Scientist: The target is a DUF4367 domain-containing protein from Bacillaceae: MILLFVVGCSNGQTLTKYNHDQLSEDLKKEGIDPKLPTRFPMAVKDAKIQMPPHKSAIYSVMFNGGDGEVFDLRIHSGDVTFEGDFEKEEVKINGKDGFYTEDKAGLDVNWKDGDYFYILSYQTIGLDTEVTKETMIEIAESFR

The starting binder is a nanobody: EVQLVESGGGLVQAGGSLRLSCVASGIIPENSLMAWYRQPPGNERDWVATIRRIVGQYADSVKGRFTVSRDNAKNTLYLQMNSLEPEDTATYYCWDERLQIWGQGTLVTVSS

Co-folded model of the target and the binder:
């Protein structure tokens, strides 16, 4: 009974499984093979790749939910830089260093894993689906 | 209807510097990523640099020489180009991800 939760995810909510097989195939056709989320706080209706106009190190995926939820995933192939000063909160994503930001542009979780730098974003606007920092971290830790 | 307008191009000798600007005429979505591309004469448009908030990324050919930055208060994207080489000669374009729009371009010519 007590071992029901050893991880201490007291702030998480029950996440819905997402099957990323088709998205993974589509991104492989573009020449990249990133890890992708397997869980969201809502059912995902579709995932749309926003294609770069030409060869690019960056791909964007919009995950749309049934009630208007939109998660944006940006996948940077290779190393990134940090420009200017900002306040950020350091976090761990499956033991890897990352950071979290929250401002008028929404909630962001940023981390590097393998050859990719990931930015998962959610803009908080009056929906019933509740998305917190902990929600964002749980989604990020679902990447496989 | 948002338009992107680049400026700051011109003729410069190898080793020189230029600063390009891209001014948006309207509201850019707050979560949008912006980028610089360039099209060398007779070639396809190539990616140069990208920035969203404080996260930037550069093509290998320009790392260490070029710096992208964004001033949201002025609705402006910048590209600082240092140590310019003849191979940097191109028309430089600003691009916005969420709106999927391009500027008209600004020509940079680097002479030897």
């Amino acid at each position: 009974m007590i071992l029901l939760f050893v991880v201490g995810c007291s702030n998480g909510q029950t996440l819905t499984k997402y099957n990323h097989d088709q998205l993974s195939e589509d991104l492989k056709k573009e020449g990249i093979d990133p890890k992708l989320p397997t869980r969201f706080p809502m059912a995902v209706k579709d995932a749309k790749i926003q294609m770069p106009p030409h060869k690019s190190a960056i791909y964007s995926v919009m995950f749309n939910g049934g009630d208007g939820e939109v998660f944006d995933l940006r996948i940077h192939s290779g190393d990134v830089t940090f420009e200017g000063d900002f306040e950020k909160e350091e976090v761990k994503i499956n033991g890897k260093d990352g950071f979290y930001t929250e401002d008028k542009a929404g909630l962001d979780v940023n981390w590097k894993d393998g050859d990719y730098f990931y930015i998962l974003s959610y803009q908080t606007i009056g929906l019933d689906t509740e998305v917190t920092k902990e929600t964002m971290i749980e989604i990020a830790e679902s990447f496989r | 209807e948002v338009q992107l307008v680049e400026s700051g191009g011109g003729l410069v000798q190898a080793g020189g510097s230029l600063r390009l600007s891209c001014v948006a005429s309207g509201i850019i979505p707050e979560n949008s990523l912006m980028a610089w591309y360039r099209q060398p004469p007779g070639n396809e448009r190539d990616w140069v640099a990208t920035i969203r908030r404080i996260v930037g990324q550069y093509a290998d050919s320009v790392k260490g020489r070029f710096t992208v930055s964004r001033d949201n208060a002025k609705n402006t994207l910048y590209l600082q180009m240092n140590s310019l080489e003849p191979e940097d000669t191109a028309t430089y374009y600003c691009w916005d991800e969420r709106l999927q729009i391009w500027g008209q371009g600004t020509l940079v010519t680097v002479s030897s």

Where do they meet?

Colleague: On the target's strands and neighbouring loops. Binder CDR2 runs along target T81 to E83 and reaches the acidic D103 and D108. CDR1 and CDR3 converge on target R74, while the framework covers P53, H54 and I58. Numbering is sequential along each chain, not an antibody scheme. All structures and binding effects here are computed, not measured.

Scientist: The first step is I54V with R98S. Binder I54 touches target E83 and F86, and R98 forms a salt bridge with target D72. Is predicted affinity enhanced?

Colleague: No, greatly diminished. No reliable pose emerges, so contacts cannot explain the loss.

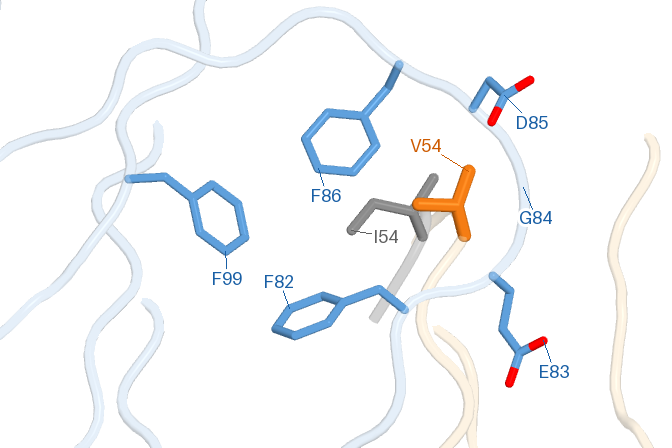
I54V laid onto the earlier pose near target E83 and F86, with the old side chain gray, the new orange and target residues blue. Only one of the repeated predictions is pictured each time, with dashes for its possible hydrogen bonds; only those that persist from model to model count as bonds in the text.

Scientist: Next come N31S, L33F and G56P. The backbones of N31 and G56 bond to target R74 and T81 respectively, and L33 grazes R74. Do these reduce affinity?

Colleague: Yes, predicted affinity falls. The pose shifts, leaving S31, F33 and P56 against target Q123, R74 and F86 respectively. Proline lacks an amide hydrogen, which may spoil the T81 pairing.

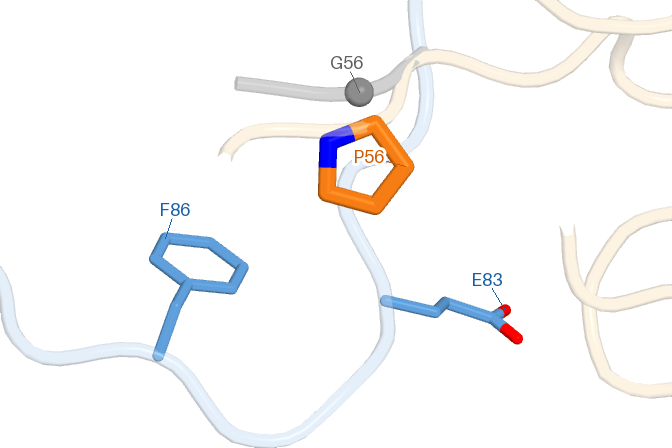
G56P near target E83 and F86, with the old binder laid onto the new pose.

Scientist: Your verdict on G56A, Q57E and E97D? G56 pairs with target T81, Q57 bonds to target H76, S77 and D79, and E97 to target S60 and R74.

Colleague: Looser, as modelled. The T81 pairing and the H76 and R74 bonds survive, but those to S60, S77 and D79 go. Aspartate may be too short, and glutamate cannot donate hydrogen bonds as glutamine does.

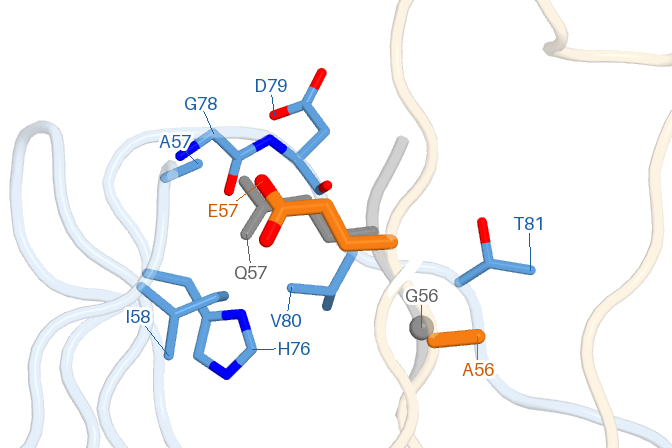
Q57E and G56A beside target H76, D79 and T81.

Scientist: Now R52E and Q57Y. R52 bonds to target D108 and S121 but lies near the positive R74, and Q57 bonds to target H76, S77 and D79. Is affinity enhanced?

Colleague: Yes, in the prediction, making this the incumbent, the design that edits now build on. Y57 lies against target I58, H76, V80 and I119, and E52 touches I119. Relieving repulsion with R74 may help, although E52 now faces the negative D108.

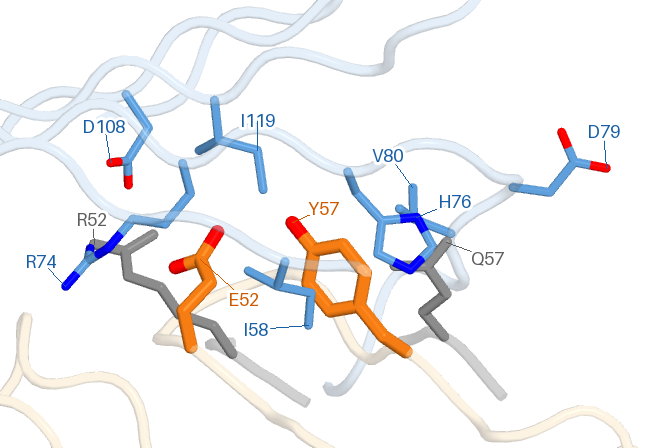
Q57Y and R52E among target R74, H76, D108 and I119.

Scientist: Do R53L and R98S reduce affinity? R53 forms salt bridges with target D103 and D108, and R98 with target D72.

Colleague: Yes, predicted affinity drops sharply, and the pose is uncertain. Removing both partners of those aspartates is a plausible cause.

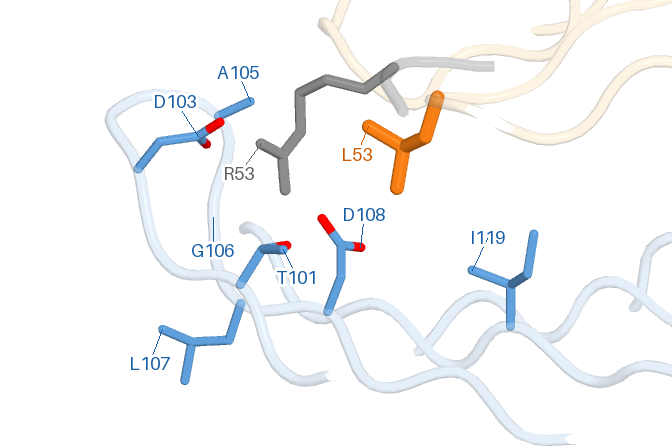
R53L beside target D103 and D108.

Scientist: Tighter or looser with I54V and R98G? I54 pairs with target E83's backbone and touches F86 and D108, while R98 pairs with target D72.

Colleague: Looser, by prediction. V54 retains target F86 but loses the backbone bond, and G98 makes no lasting contact. Either loss could matter.

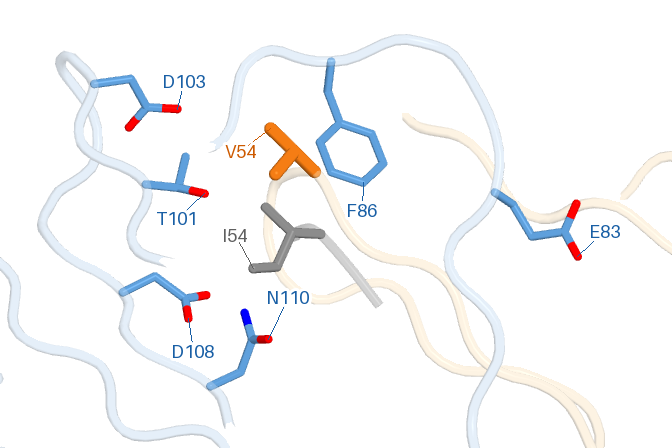
I54V near target E83, F86 and D108.

Scientist: Take S32D, L33Q and I54L. S32 grazes target R74, L33 rests on it, and I54 meets target E83, F86 and D108. Is affinity enhanced?

Colleague: No, computed affinity is much diminished. L54 keeps target E83 and F86, but D32 and Q33 contribute little contact, and binder N31 loses its bonds to target D72 and R74. That suggests a disturbed CDR1.

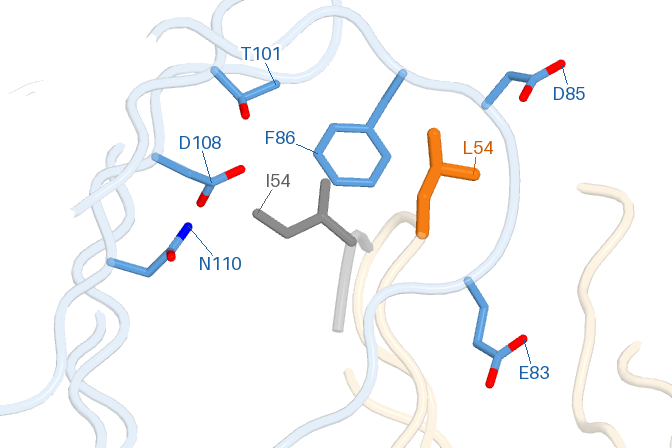
I54L near target E83 and F86.

Scientist: Does S32K alone reduce affinity? The serine only brushes target R74.

Colleague: Yes, modelled affinity decreases. K32 finds no steady partner, and binder N31 loses its backbone bond to R74. Serine may help shape the loop.

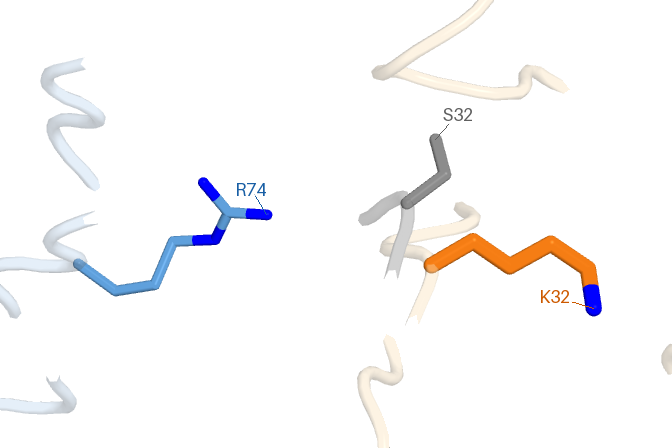
S32K near target R74.

Scientist: Your verdict on E30S, Y57Q and W95Y? E30 touches target A105, Y57 covers target I58, H76, V80 and I119, and W95 rests on target P53.

Colleague: Predicted tighter, so all three enter the incumbent. S30 bonds to target D103, Q57 regains its bonds to target H76, S77 and D79, and Y95 keeps P53. A neutral hydroxyl probably suits that acidic neighbourhood around D103 better than glutamate, though no substitution is isolated.

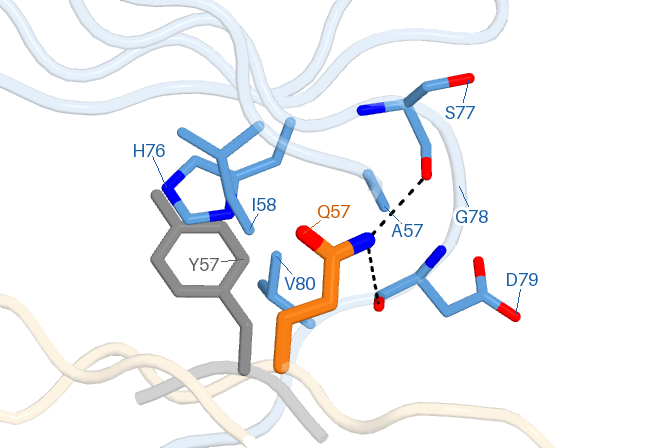
Y57Q beside target H76, S77 and D79.

Scientist: Do N31D and Y95W enhance affinity? N31 meets target R74 and A105, and Y95 rests on target P53.

Colleague: No, predicted affinity is diminished. D31 keeps the R74 backbone bond and W95 keeps P53, but binder S30 loses target D103. The added negative charge may be unwelcome there.

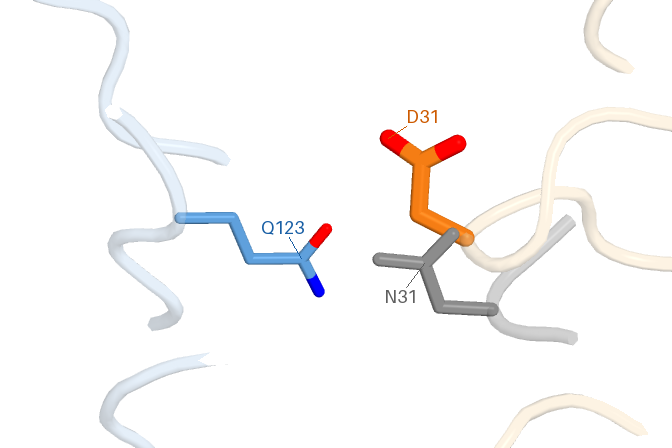
N31D near target Q123, with the old binder laid onto the new pose.

Scientist: Now N31L, L33P and I51L. N31 and L33 both meet target R74, and I51 skims target E83. Is affinity reduced?

Colleague: Yes, steeply in the model. P33 touches R74 and L51 touches E83, but L31 meets target Q123 and loses the R74 bond. Binder S30 also loses target D103, suggesting a rearranged CDR1.

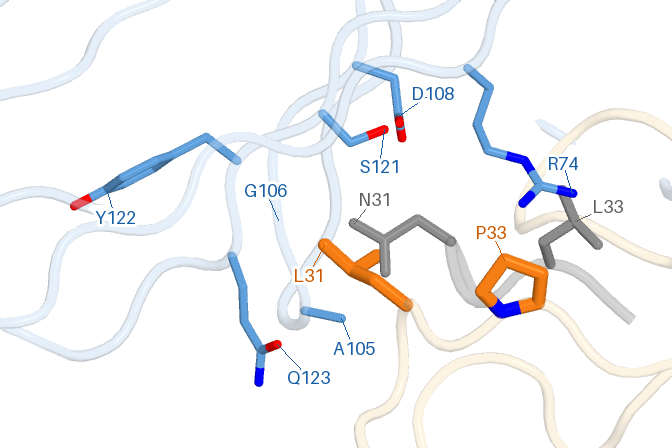
N31L and L33P near target R74, A105 and Q123.

Scientist: And L33T alone, replacing the leucine against target R74: tighter or looser?

Colleague: Far looser, as computed. T33 hydrogen-bonds to R74, yet binder N31 loses target R74 and A105. Leucine's packing may position the loop in a way the new bond cannot.

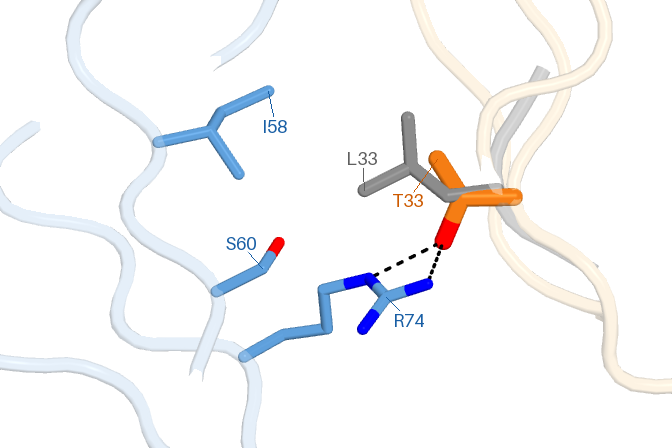
L33T beside target I58, S60 and R74.

Scientist: Does P29L enhance affinity? P29 hardly reaches target A105.

Colleague: No, predicted affinity is greatly diminished. L29 has no stable contact, and binder S30 and N31 lose their bonds to target D103 and R74. Proline's rigidity probably supports them.

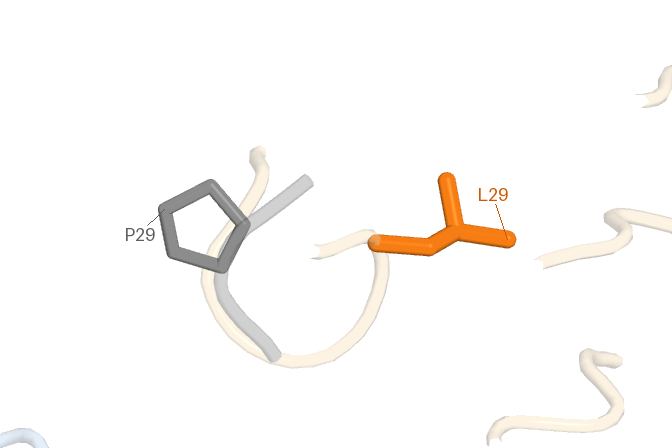
P29L with the old binder laid onto the new pose and no target residue close enough to draw.

Scientist: Consider P29N, E97Y and R98M. P29 skims target A105, E97 bonds to target S60 and R74, and R98 to target D72 and Q123. Does affinity fall?

Colleague: Yes, a large fall is predicted. N29 bonds to Q123, Y97 meets target P52, P53 and H54, and M98 only grazes R74. These contacts apparently cannot replace the salt bridges and the proline.

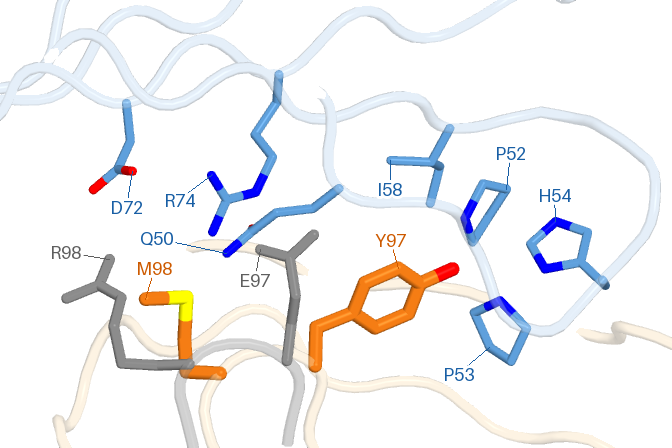
E97Y and R98M near target P53, H54, D72 and R74.

Scientist: Your verdict on R53N, I54Y and Y95W? R53 bridges target D103 and D108, I54 touches target F82, E83 and F86, and Y95 touches target P53.

Colleague: Much looser in the prediction. N53 has only a hydrogen bond to D108, Y54 loses F82, and W95 stays on P53. The missing charge pairing is a likely contributor.

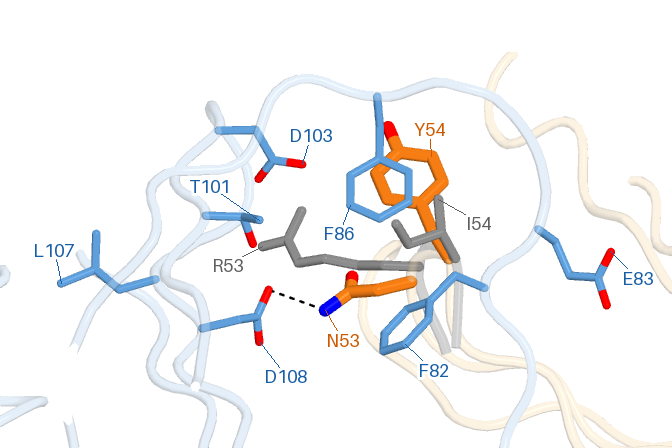
I54Y and R53N near target F82, F86, D103 and D108.

Scientist: Does G56A alone enhance affinity over the incumbent? The glycine's backbone bonds to target T81.

Colleague: Yes, predicted affinity is greatly enhanced, and the substitution is kept. A56 retains the backbone pairing, while binder R53 gains bonds to target T101 and I54 reaches target D85. Alanine may steady CDR2 by restricting its backbone. The earlier loss with G56A could reflect the accompanying Q57E and E97D, or the different background.

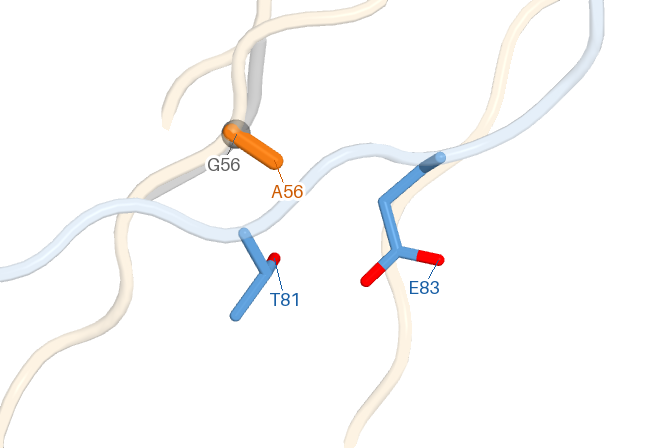
G56A beside target T81 and E83.

Scientist: Do V55I, A56W and Y95K reduce affinity? V55 nestles among target V80, F82, F117 and I119, A56 pairs with target T81, and Y95 touches target P53.

Colleague: Yes, heavily, by prediction. Crowding or lost aromatic packing is possible, but there is no dependable pose to judge from.

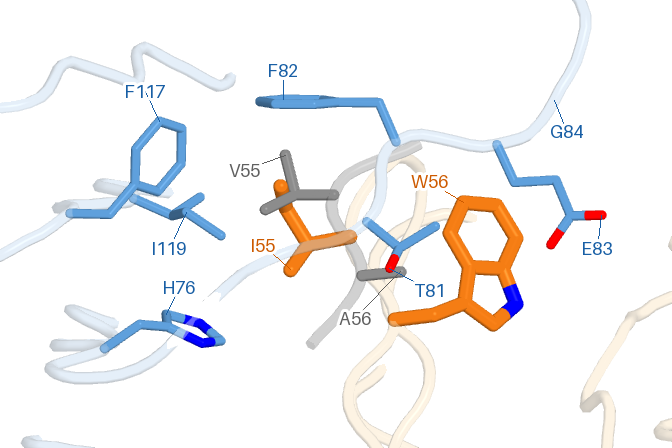
V55I and A56W near target T81, F82, F117 and I119.

Scientist: Tighter or looser with L33F and Y95T? L33 rests on target R74, and Y95 on target P53.

Colleague: Far looser, as modelled. F33 touches target I58 and R74, but T95 loses P53, and binder E97 loses target S60. Threonine is probably too small to replace the ring, though F33 may share the blame.

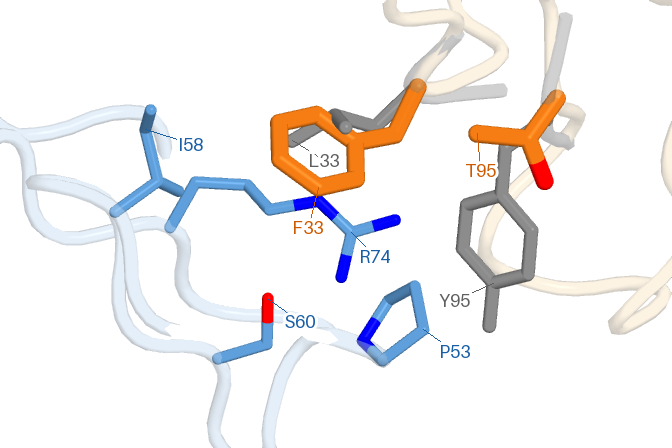
L33F and Y95T near target P53, I58, S60 and R74.

Scientist: Which design comes out best?

Colleague: The one carrying E30S, R52E, G56A and W95Y, predicted to bind far better than the start: EVQLVESGGGLVQAGGSLRLSCVASGIIPSNSLMAWYRQPPGNERDWVATIERIVAQYADSVKGRFTVSRDNAKNTLYLQMNSLEPEDTATYYCYDERLQIWGQGTLVTVSS

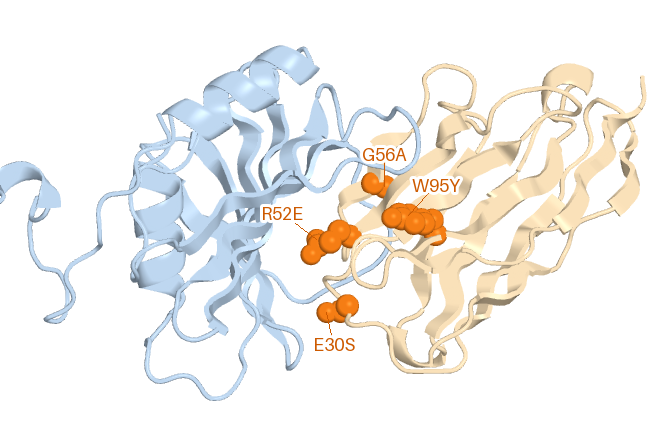
The final complex, with the target pale blue, the binder pale orange and side chains that differ from the start as orange spheres.

Scientist: So what does this target want from a binder?

Colleague: The predictions favor a CDR2 backbone paired with target T81 and E83, with alanine at binder position 56 and the aliphatic I54 and V55 against the target's phenylalanines. Binder Q57 supplies an amide for target H76 and the nearby backbone.

They also favor matched charges: binder R53 with target D103 and D108, binder R98 with target D72, and binder E97 and E52 with target R74. Target P53 suits an aromatic ring at binder position 95. In CDR1, the favored set is P29, a small polar S30, N31, S32 and a hydrophobic L33.

They argue against stripping out those salt bridges, putting proline or a bulky ring at 56, or making 33 polar. Even binder P29 and S32, which scarcely meet the target, lose predicted affinity with the replacements tried.